A phenylalanine projected from a strand of the target, a 4a-hydroxytetrahydrobiopterin dehydratase from Rhodobacterales, offering a hydrophobic surface beside a helix lined with both polar and nonpolar side chains. A nanobody was modelled against this site, and its changes in binding, like the structures behind them, came from prediction rather than experiment.

Target sequence: MSVTAATPSDWKTVGKTASITRRFEFPDYARTSAFLDRVNALSEETGLFPDLGFAATYVNVTIPDDPERDQFALRINEAYAEGAE

Starting nanobody: QVQLQESGGGLVQPGGSLRLSCAASGLTDSIKAMGWFRQAPGKEREFVAMIRRSDGSTDYADSVKGRFTISRDNGKNTVYLQMDSLKPEDTAVYYCAATRFNLYPEGRYYHFSSWGQGTQVTVSS

Co-folded model of the target and the binder:
């Protein structure tokens, strides 16, 4: 269980407390695809690869139990916010 | 980082066949799936075929089903696209792609993270 960072409130625990998930919504596939590109870059940088469920206008990100889980979730949130600007 | 090298493109008559190959290197044990996309002039890149590393399951775009077959070698780091009954509409640059993600798409919204340089396939009489 992480002590250094709380799980961001917009992420939900999957089953027990091992994994967390969040759904991200987009107006079209261009915006969805751009977000996926930013997630790809983050995963290549950190070595943490979440499960990605997606279609044209949404992405469900599920992050496994990992010491960096909550920090990774915060960075995903930042990647989403970048696309809203 | 995963590196991908395609080969096997060329010029072929309608009704002909080509076999594309793609060899992966770097972080290959972390690859979850490999596949092929194509891009015709003036069009967006579109999904063609994919194969999952874990169980060898495949998926195909409707436009190629029954004509194209994706396969892999025993090491699972090289994939092949056998293209039979080629049509002029198959003319495109074909890109090998790989992902280190477990992807759960609805429909055929596949988004892969690593790409080769592409190989040209031209189907012309």
């Amino acid at each position: 269980m992480s002590v250094t960072a709380a799980t961001p409130s917009d992420w939900k625990t999957v089953g027990k407390t091992a994994s967390i998930t969040r759904r991200f919504e987009f107006p079209d596939y261009a915006r969805t695809s751009a977000f996926l590109d930013r997630v790809n870059a983050l995963s290549e940088e950190t070595g943490l690869f979440p499960d990605l469920g997606f279609a044209a206008t949404y992405v469900n990100v599920t992050i496994p139990d990992d010491p960096e889980r909550d920090q990774f979730a915060l960075r995903i949130n930042e990647a989403y916010a970048e696309g809203a600007e | 980082q995963v590196q991908l090298q395609e080969s096997g493109g060329g010029l072929v008559q309608p009704g002909g066949s080509l076999r594309l190959s793609c060899a992966a290197s770097g972080l290959t044990d972390s690859i979850k799936a490999m596949g092929w996309f194509r891009q015709a002039p003036g069009k967006e890149r579109e999904f063609v075929a994919m194969i999952r590393r874990s169980d060898g399951s495949t998926d195909y775009a409707d436009s190629v089903k029954g004509r194209f077959t994706i396969s892999r070698d025993n090491g699972k780091n090289t994939v092949y696209l056998q293209m039979d009954s080629l049509k002029p509409e198959d003319t495109a640059v074909y890109y090998c792609a790989a992902t280190r993600f477990n992807l759960y798409p609805e429909g055929r919204y596949y988004h892969f993270s690593s790409w080769g340089q592409g190989t040209q396939v031209t189907v012309s009489s």

The nanobody, numbered sequentially along its chain, met the target through its CDR3 loop, where all the replacements lay. The loop reached the target's strand from Asp51 to Phe54, the flanking loops, and helical residues from Tyr29 to Glu44. Each candidate was made from, and compared with, the best design so far, called the working design.

## Candidate 1

Binder phenylalanine 101 was changed to asparagine, and tyrosine 110 to tryptophan. Phe101 had nestled among the target's Val39, Asn40, Ser43, Phe49, Pro50 and Leu52, while Tyr110 had only grazed its Phe54.

Predicted binding was greatly improved, and this became the working design. Asn101 lay against target Phe49 and Leu52 and hydrogen-bonded to the Pro50 backbone. Trp110 brushed target Tyr29, and binder Pro105 settled onto target Phe54. This comparison could not assign the gain to either replacement.

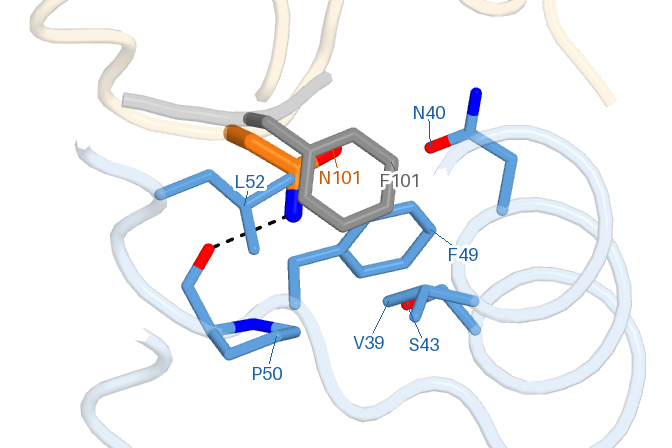
Phenylalanine 101 (gray) to asparagine (orange), with target residues including Phe49, Pro50 and Leu52 in blue. Dashes in these pictures mark polar contacts in a single prediction; a bond that most other predictions lack is treated as absent in the text.

## Candidate 2

Binder phenylalanine 112, in marginal contact with target Asn40, was changed to tyrosine. The modelled interaction got weaker. Tyr112 made the same marginal contact, so the interface offered no clear explanation.

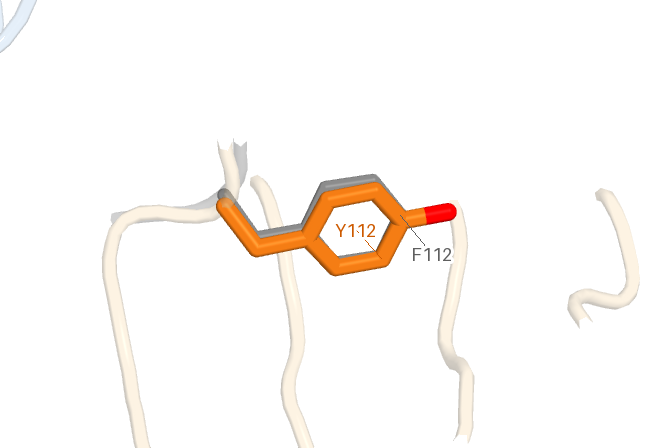
Phenylalanine 112 to tyrosine, with no target residue near enough to draw.

## Candidate 3

Binder serine 113, which rested against target Asn40, was changed to leucine. Predicted affinity was lower, although Leu113 kept that contact and added a hydrogen bond from its backbone to Asn40. A bulky hydrocarbon may have suited this polar patch of helix poorly.

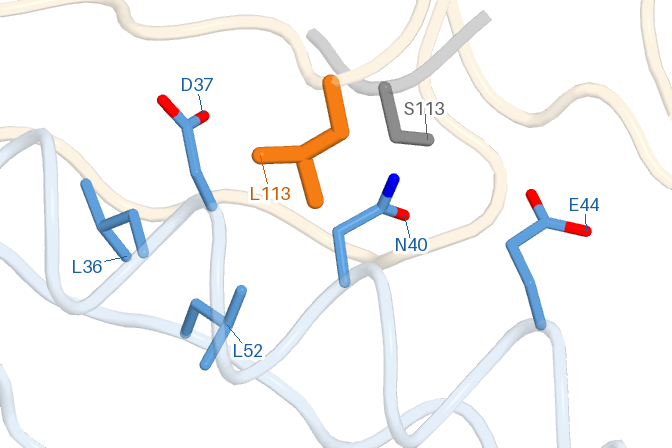
Serine 113 to leucine, near target Asp37, Asn40 and Glu44.

## Candidate 4

Binder asparagine 101 was changed to isoleucine, and histidine 111 to lysine. Asn101 had engaged target Phe49, Pro50 and Leu52. His111 had hydrogen-bonded to target Ser33 and Asp37 while leaning on Leu36 and Phe54.

The pair was computed to be unfavorable. Lys111 kept the same neighbors and formed a salt bridge with Asp37, whereas Ile101 touched target Asn40 and Leu52 but lost Phe49 and Pro50. Those losses may have outweighed the new charge pair, though either replacement could have been responsible.

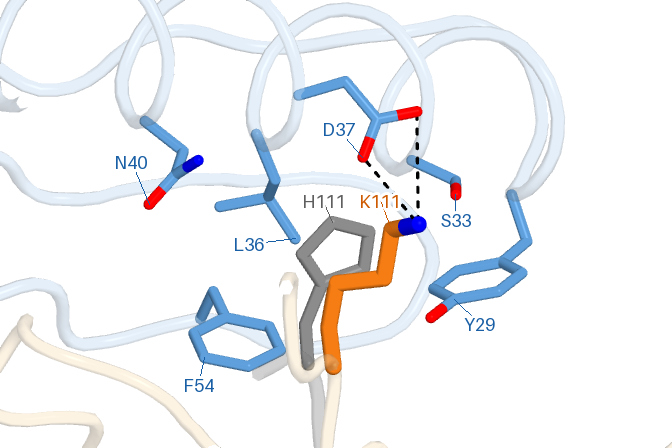
Histidine 111 to lysine, near target Ser33, Leu36, Asp37 and Phe54.

## Candidate 5

The binder replacements were asparagine 102 to alanine and serine 113 to threonine. Asn102 had hydrogen-bonded to target Asp51 and paired backbones with Leu52, and Ser113 had touched target Asn40.

Predicted binding was reduced. Ala102 retained only the backbone bond, while Thr113 gained a hydrogen bond to Asn40. Depriving the Asp51 carboxylate of its partner was a plausible cost.

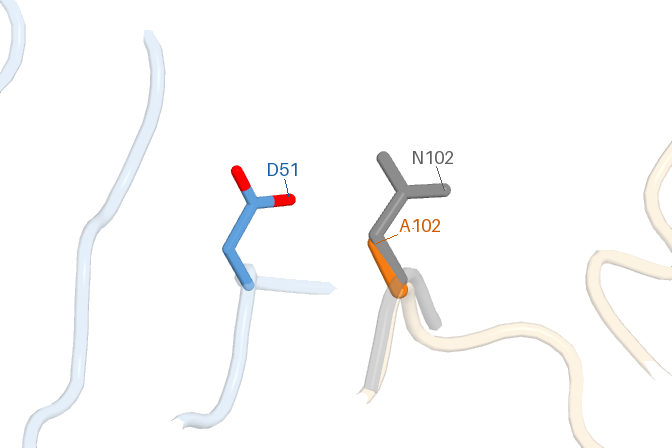
Asparagine 102 to alanine, beside target Asp51.

## Candidate 6

Binder tyrosine 104 was changed to phenylalanine, and tyrosine 109 to tryptophan. Tyr104 had rested on target Asp51, with backbone bonds to Leu52 and Phe54. Tyr109 had covered target Tyr29, Phe54, Ala55 and Ala56.

Predicted affinity was much lower. Both new rings kept these partners, and Phe104 added packing against Leu52, so the contacts did not explain the drop. The missing hydroxyls or the bulk of the indole may have mattered.

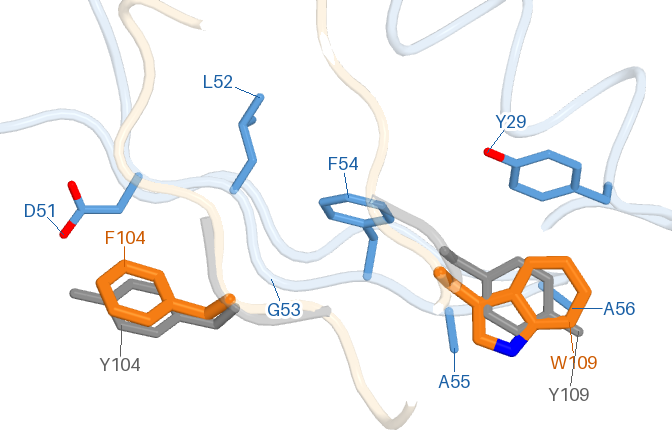
Tyrosine 109 to tryptophan and tyrosine 104 to phenylalanine, with target Tyr29 and Asp51 through Ala56.

## Candidate 7

Binder tyrosine 109, seated against target Tyr29 and Phe54 through Ala56, was changed to lysine, and serine 114, which had no steady partner, to asparagine.

Predicted binding was essentially unchanged, and the working design was retained. Lys109 kept Tyr29 and Ala56, Asn114 hydrogen-bonded to target Glu44, and binder Glu106 reached target Ala55. The methylene chain of lysine may have partly stood in for the ring, with the new contacts making up the rest.

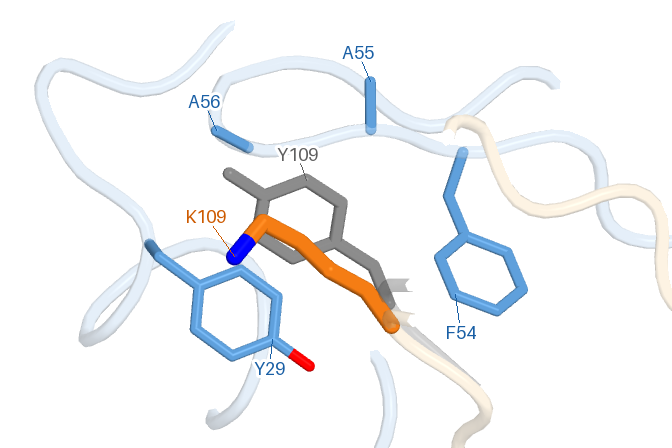
Tyrosine 109 to lysine, with target Tyr29, Phe54, Ala55 and Ala56.

## Candidate 8

Binder proline 105, which lay on target Phe54, was changed to glycine, and the unengaged serine 114 to asparagine. The combination was expected to reduce affinity. Gly105 scarcely reached Phe54, and Asn114 only skimmed target Glu44. Glycine probably gave up nonpolar contact and loosened the loop.

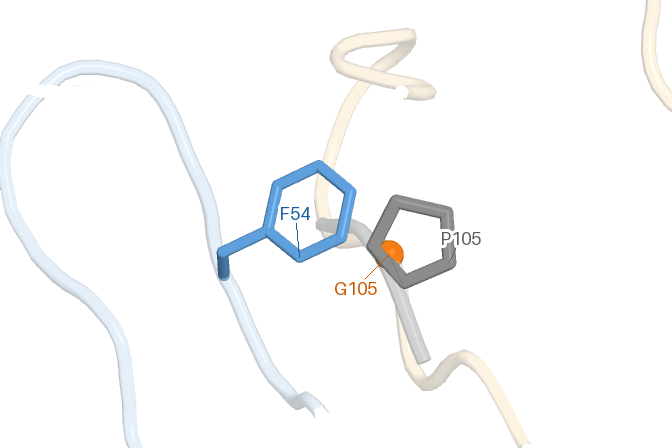
Proline 105 to glycine, beside target Phe54.

## Candidate 9

Binder arginine 100 was changed to isoleucine. The arginine had lain against target Phe49 and, in the starting model, formed a salt bridge with Glu44.

The modelled interaction got much weaker, and the nanobody could not be placed reliably on the target. A short, branched hydrocarbon presumably lacked the reach and charge that suited this spot.

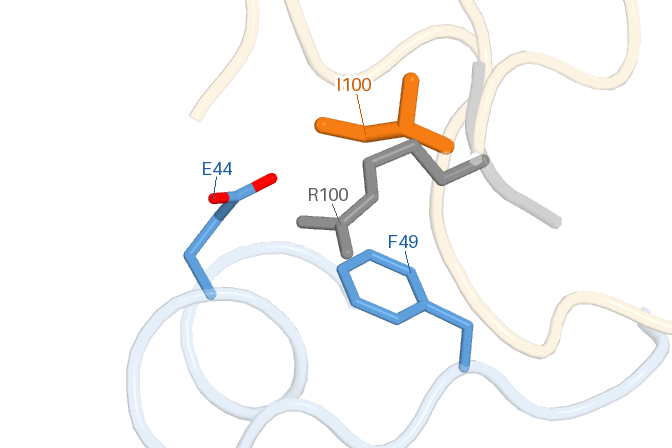
Arginine 100 to isoleucine, laid onto the earlier design's pose, with target Glu44 and Phe49.

## Candidate 10

Binder tryptophan 110, which only brushed target Tyr29, was changed to leucine. Predicted binding was sharply reduced. Leu110 made glancing contact with target Tyr29 and Phe54, too small a difference to explain the result. The large ring may instead have supported the shape of the loop.

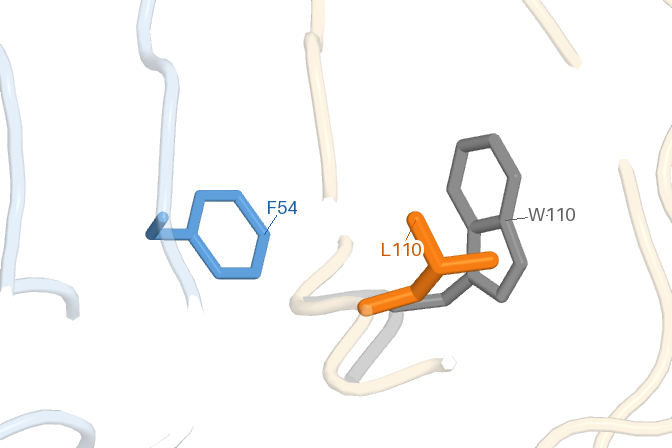
Tryptophan 110 to leucine, near target Phe54.

## Candidate 11

Binder asparagine 102 and tyrosine 104 were both changed to leucine. Each had contacted target Asp51 and bonded to the backbone of the same strand.

This was computed to be strongly unfavorable. Leu102 still touched Asp51 but lost the hydrogen bond. Leu104 lost Asp51 and the backbone bond to target Phe54, and binder Leu103 and Pro105 also came away from Phe54. The pairing along the strand appeared to have partly opened.

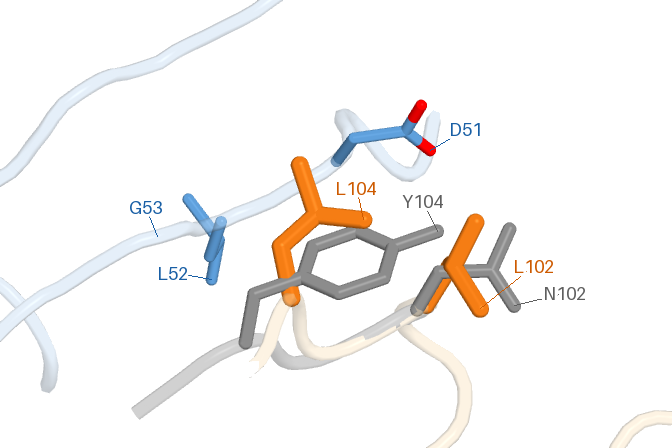
Tyrosine 104 and asparagine 102 to leucine, with target Asp51, Leu52 and Gly53.

## Candidate 12

Binder arginine 100, next to target Phe49, was changed to asparagine, and histidine 111, bonded to target Ser33 and Asp37, to arginine.

Predicted affinity fell steeply, and no trustworthy arrangement of the complex emerged. The resemblance to candidate 9 suggested the loss of Arg100 as a cause, although Arg111 may have contributed.

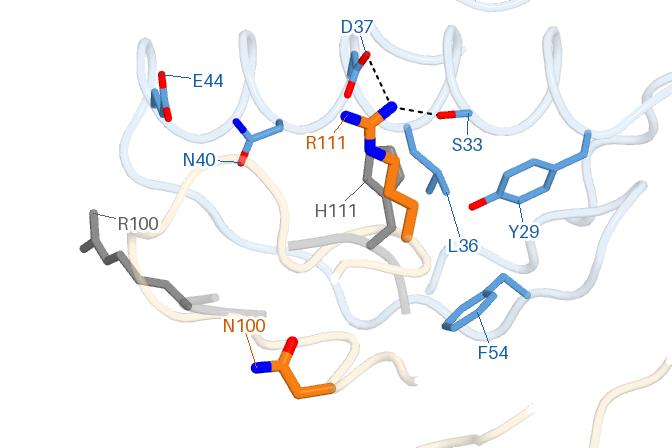
Histidine 111 to arginine and arginine 100 to asparagine, with target residues including Ser33, Asp37 and Glu44.

## Candidate 13

Binder asparagine 101 was changed back to phenylalanine, and serine 113 to glycine. Asn101 had touched target Phe49 and Leu52 and bonded to the Pro50 backbone, while Ser113 had rested on target Asn40.

The modelled interaction got stronger, and both replacements joined Trp110 in the working design. Phe101 gave up the hydrogen bond but extended to target Val39, Asn40 and Ser43, while Gly113 hardly met Asn40. Fuller packing between helix and strand, the small size of glycine, or both could have helped.

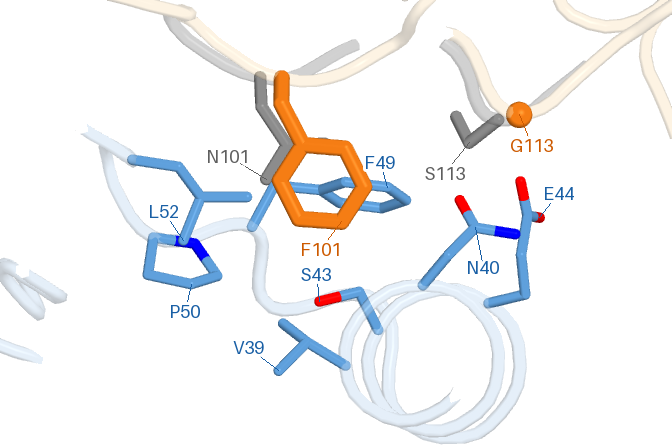
Asparagine 101 to phenylalanine and serine 113 to glycine, near target Val39, Asn40, Ser43, Phe49 and Leu52.

## Candidate 14

Binder phenylalanine 101, in the pocket between target Val39 and Leu52, was changed to tyrosine, and glycine 113, just within reach of target Asn40, to serine.

Predicted binding was reduced. Tyr101 hydrogen-bonded to target Asn40 and Ser43 but lost Val39, and Ser113 only grazed Asn40. The new bonds may not have repaid the cost of burying a hydroxyl, though the loss of glycine could equally have mattered.

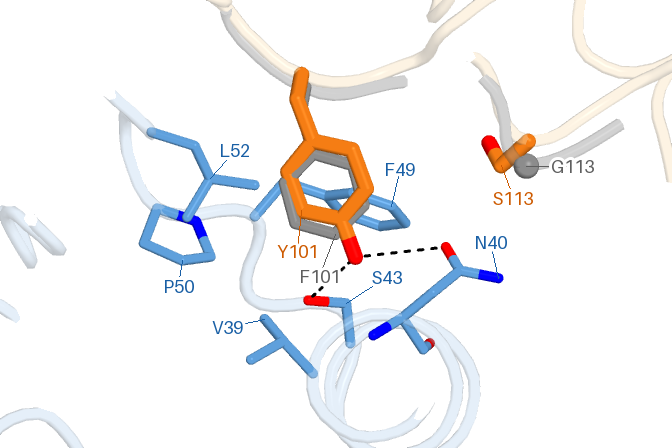
Phenylalanine 101 to tyrosine and glycine 113 to serine, near target Val39, Asn40, Ser43 and Phe49.

## Candidate 15

Binder tryptophan 110, at the fringe of target Tyr29 and Phe54, was changed back to tyrosine. Predicted affinity was lower, although Tyr110 made the same faint contacts. This isolated a benefit of tryptophan, perhaps exerted within the loop, and suggested that it had contributed to the gain in candidate 1.

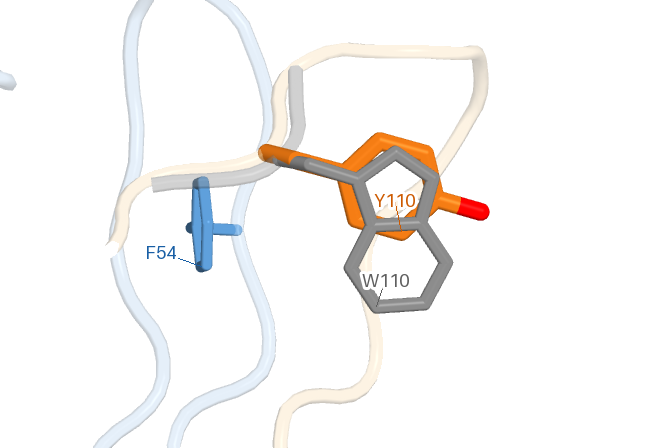
Tryptophan 110 to tyrosine, near target Phe54.

## Candidate 16

Binder tyrosine 104, lying on target Asp51, was changed to methionine, and tyrosine 109, against target Tyr29 and Phe54 through Ala56, to phenylalanine.

The pair was expected to reduce affinity greatly. Met104 preserved the Asp51 contact and the backbone bonds, while Phe109 lost Tyr29. Every candidate lacking Tyr104 had fared far worse, which hinted at a need for it, but none had replaced it alone.

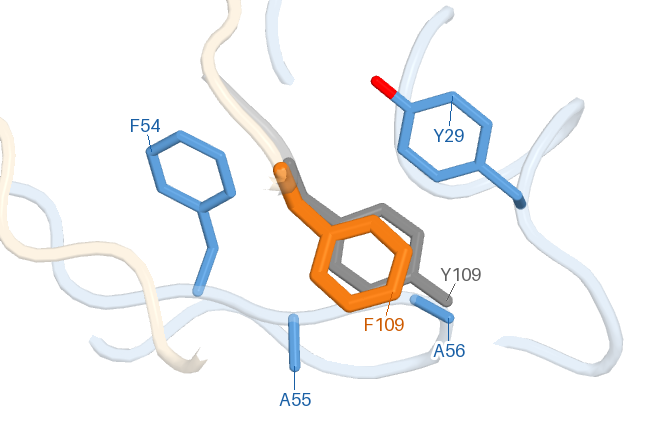
Tyrosine 109 to phenylalanine, with target Tyr29, Phe54, Ala55 and Ala56.

## Candidate 17

Binder proline 105, resting on target Phe54, was changed to valine. Predicted affinity was higher, and Val105 entered the working design. It stayed on Phe54, while binder Tyr109 left that ring and gained a backbone hydrogen bond to target Tyr29. Valine may have kept the nonpolar contact that glycine lacked while relaxing the constraint of proline.

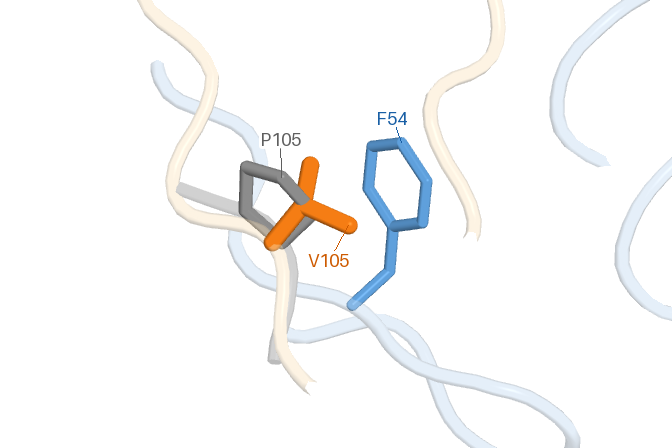
Proline 105 to valine, beside target Phe54.

## Candidate 18

Binder phenylalanine 101, which filled the pocket beside target Leu52, was changed to glycine, and valine 105, on target Phe54, to arginine.

Predicted binding was greatly reduced, and the model gave no dependable placement. Emptying the pocket and putting a charge on a nonpolar contact were both plausible causes.

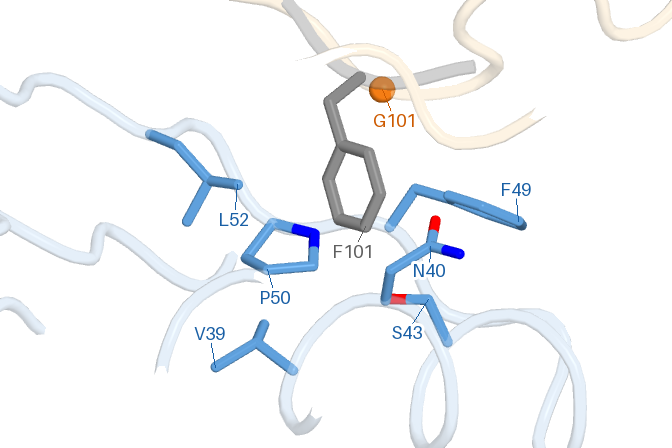
Phenylalanine 101 to glycine, with target Val39, Asn40, Ser43, Phe49, Pro50 and Leu52.

## The resulting design

Candidate 17 was the best overall, with predicted binding far better than at the start. Its net replacements were proline 105 to valine, tyrosine 110 to tryptophan and serine 113 to glycine.

Final nanobody: QVQLQESGGGLVQPGGSLRLSCAASGLTDSIKAMGWFRQAPGKEREFVAMIRRSDGSTDYADSVKGRFTISRDNGKNTVYLQMDSLKPEDTAVYYCAATRFNLYVEGRYWHFGSWGQGTQVTVSS

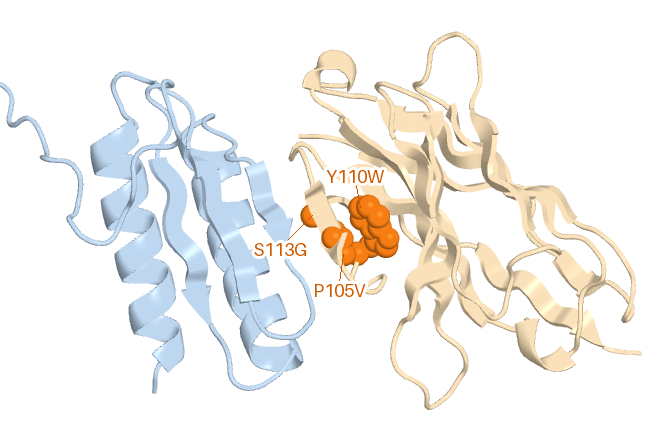
The final complex, with the target pale blue, the binder pale orange and side chains that differ from the start as orange spheres.

The predictions favored a loop that paired with the target's strand. In the confidently modelled final interface, the backbones of binder Asn102, Tyr104 and Glu106 bonded to the target backbone at Leu52 and Phe54. Along this stretch, the favored binder side chains were a hydrogen-bonding amide at 102 and tyrosine at 104, both facing target Asp51, and a compact nonpolar residue at 105, which joined Leu103 on target Phe54.

Around this core, the models favored binder Arg100 for target Glu44 and Phe49, and His111 for target Ser33 and Asp37. The pocket accepted phenylalanine or asparagine at binder position 101, with phenylalanine preferred when accompanied by glycine at 113. Tryptophan was favored at 110 despite little direct contact. Binder Tyr109 covered target Tyr29, Ala55 and Ala56, although lysine was tolerated there alongside Asn114.

The predictions argued against removing binder Arg100, shrinking Trp110, adding a hydroxyl at 112 or placing leucine at 113. On the evidence of paired replacements only, they also disfavored replacing Asn102, Tyr104 or His111, or putting glycine at 101 or 105. An added hydrogen bond or salt bridge was no guarantee of higher predicted affinity.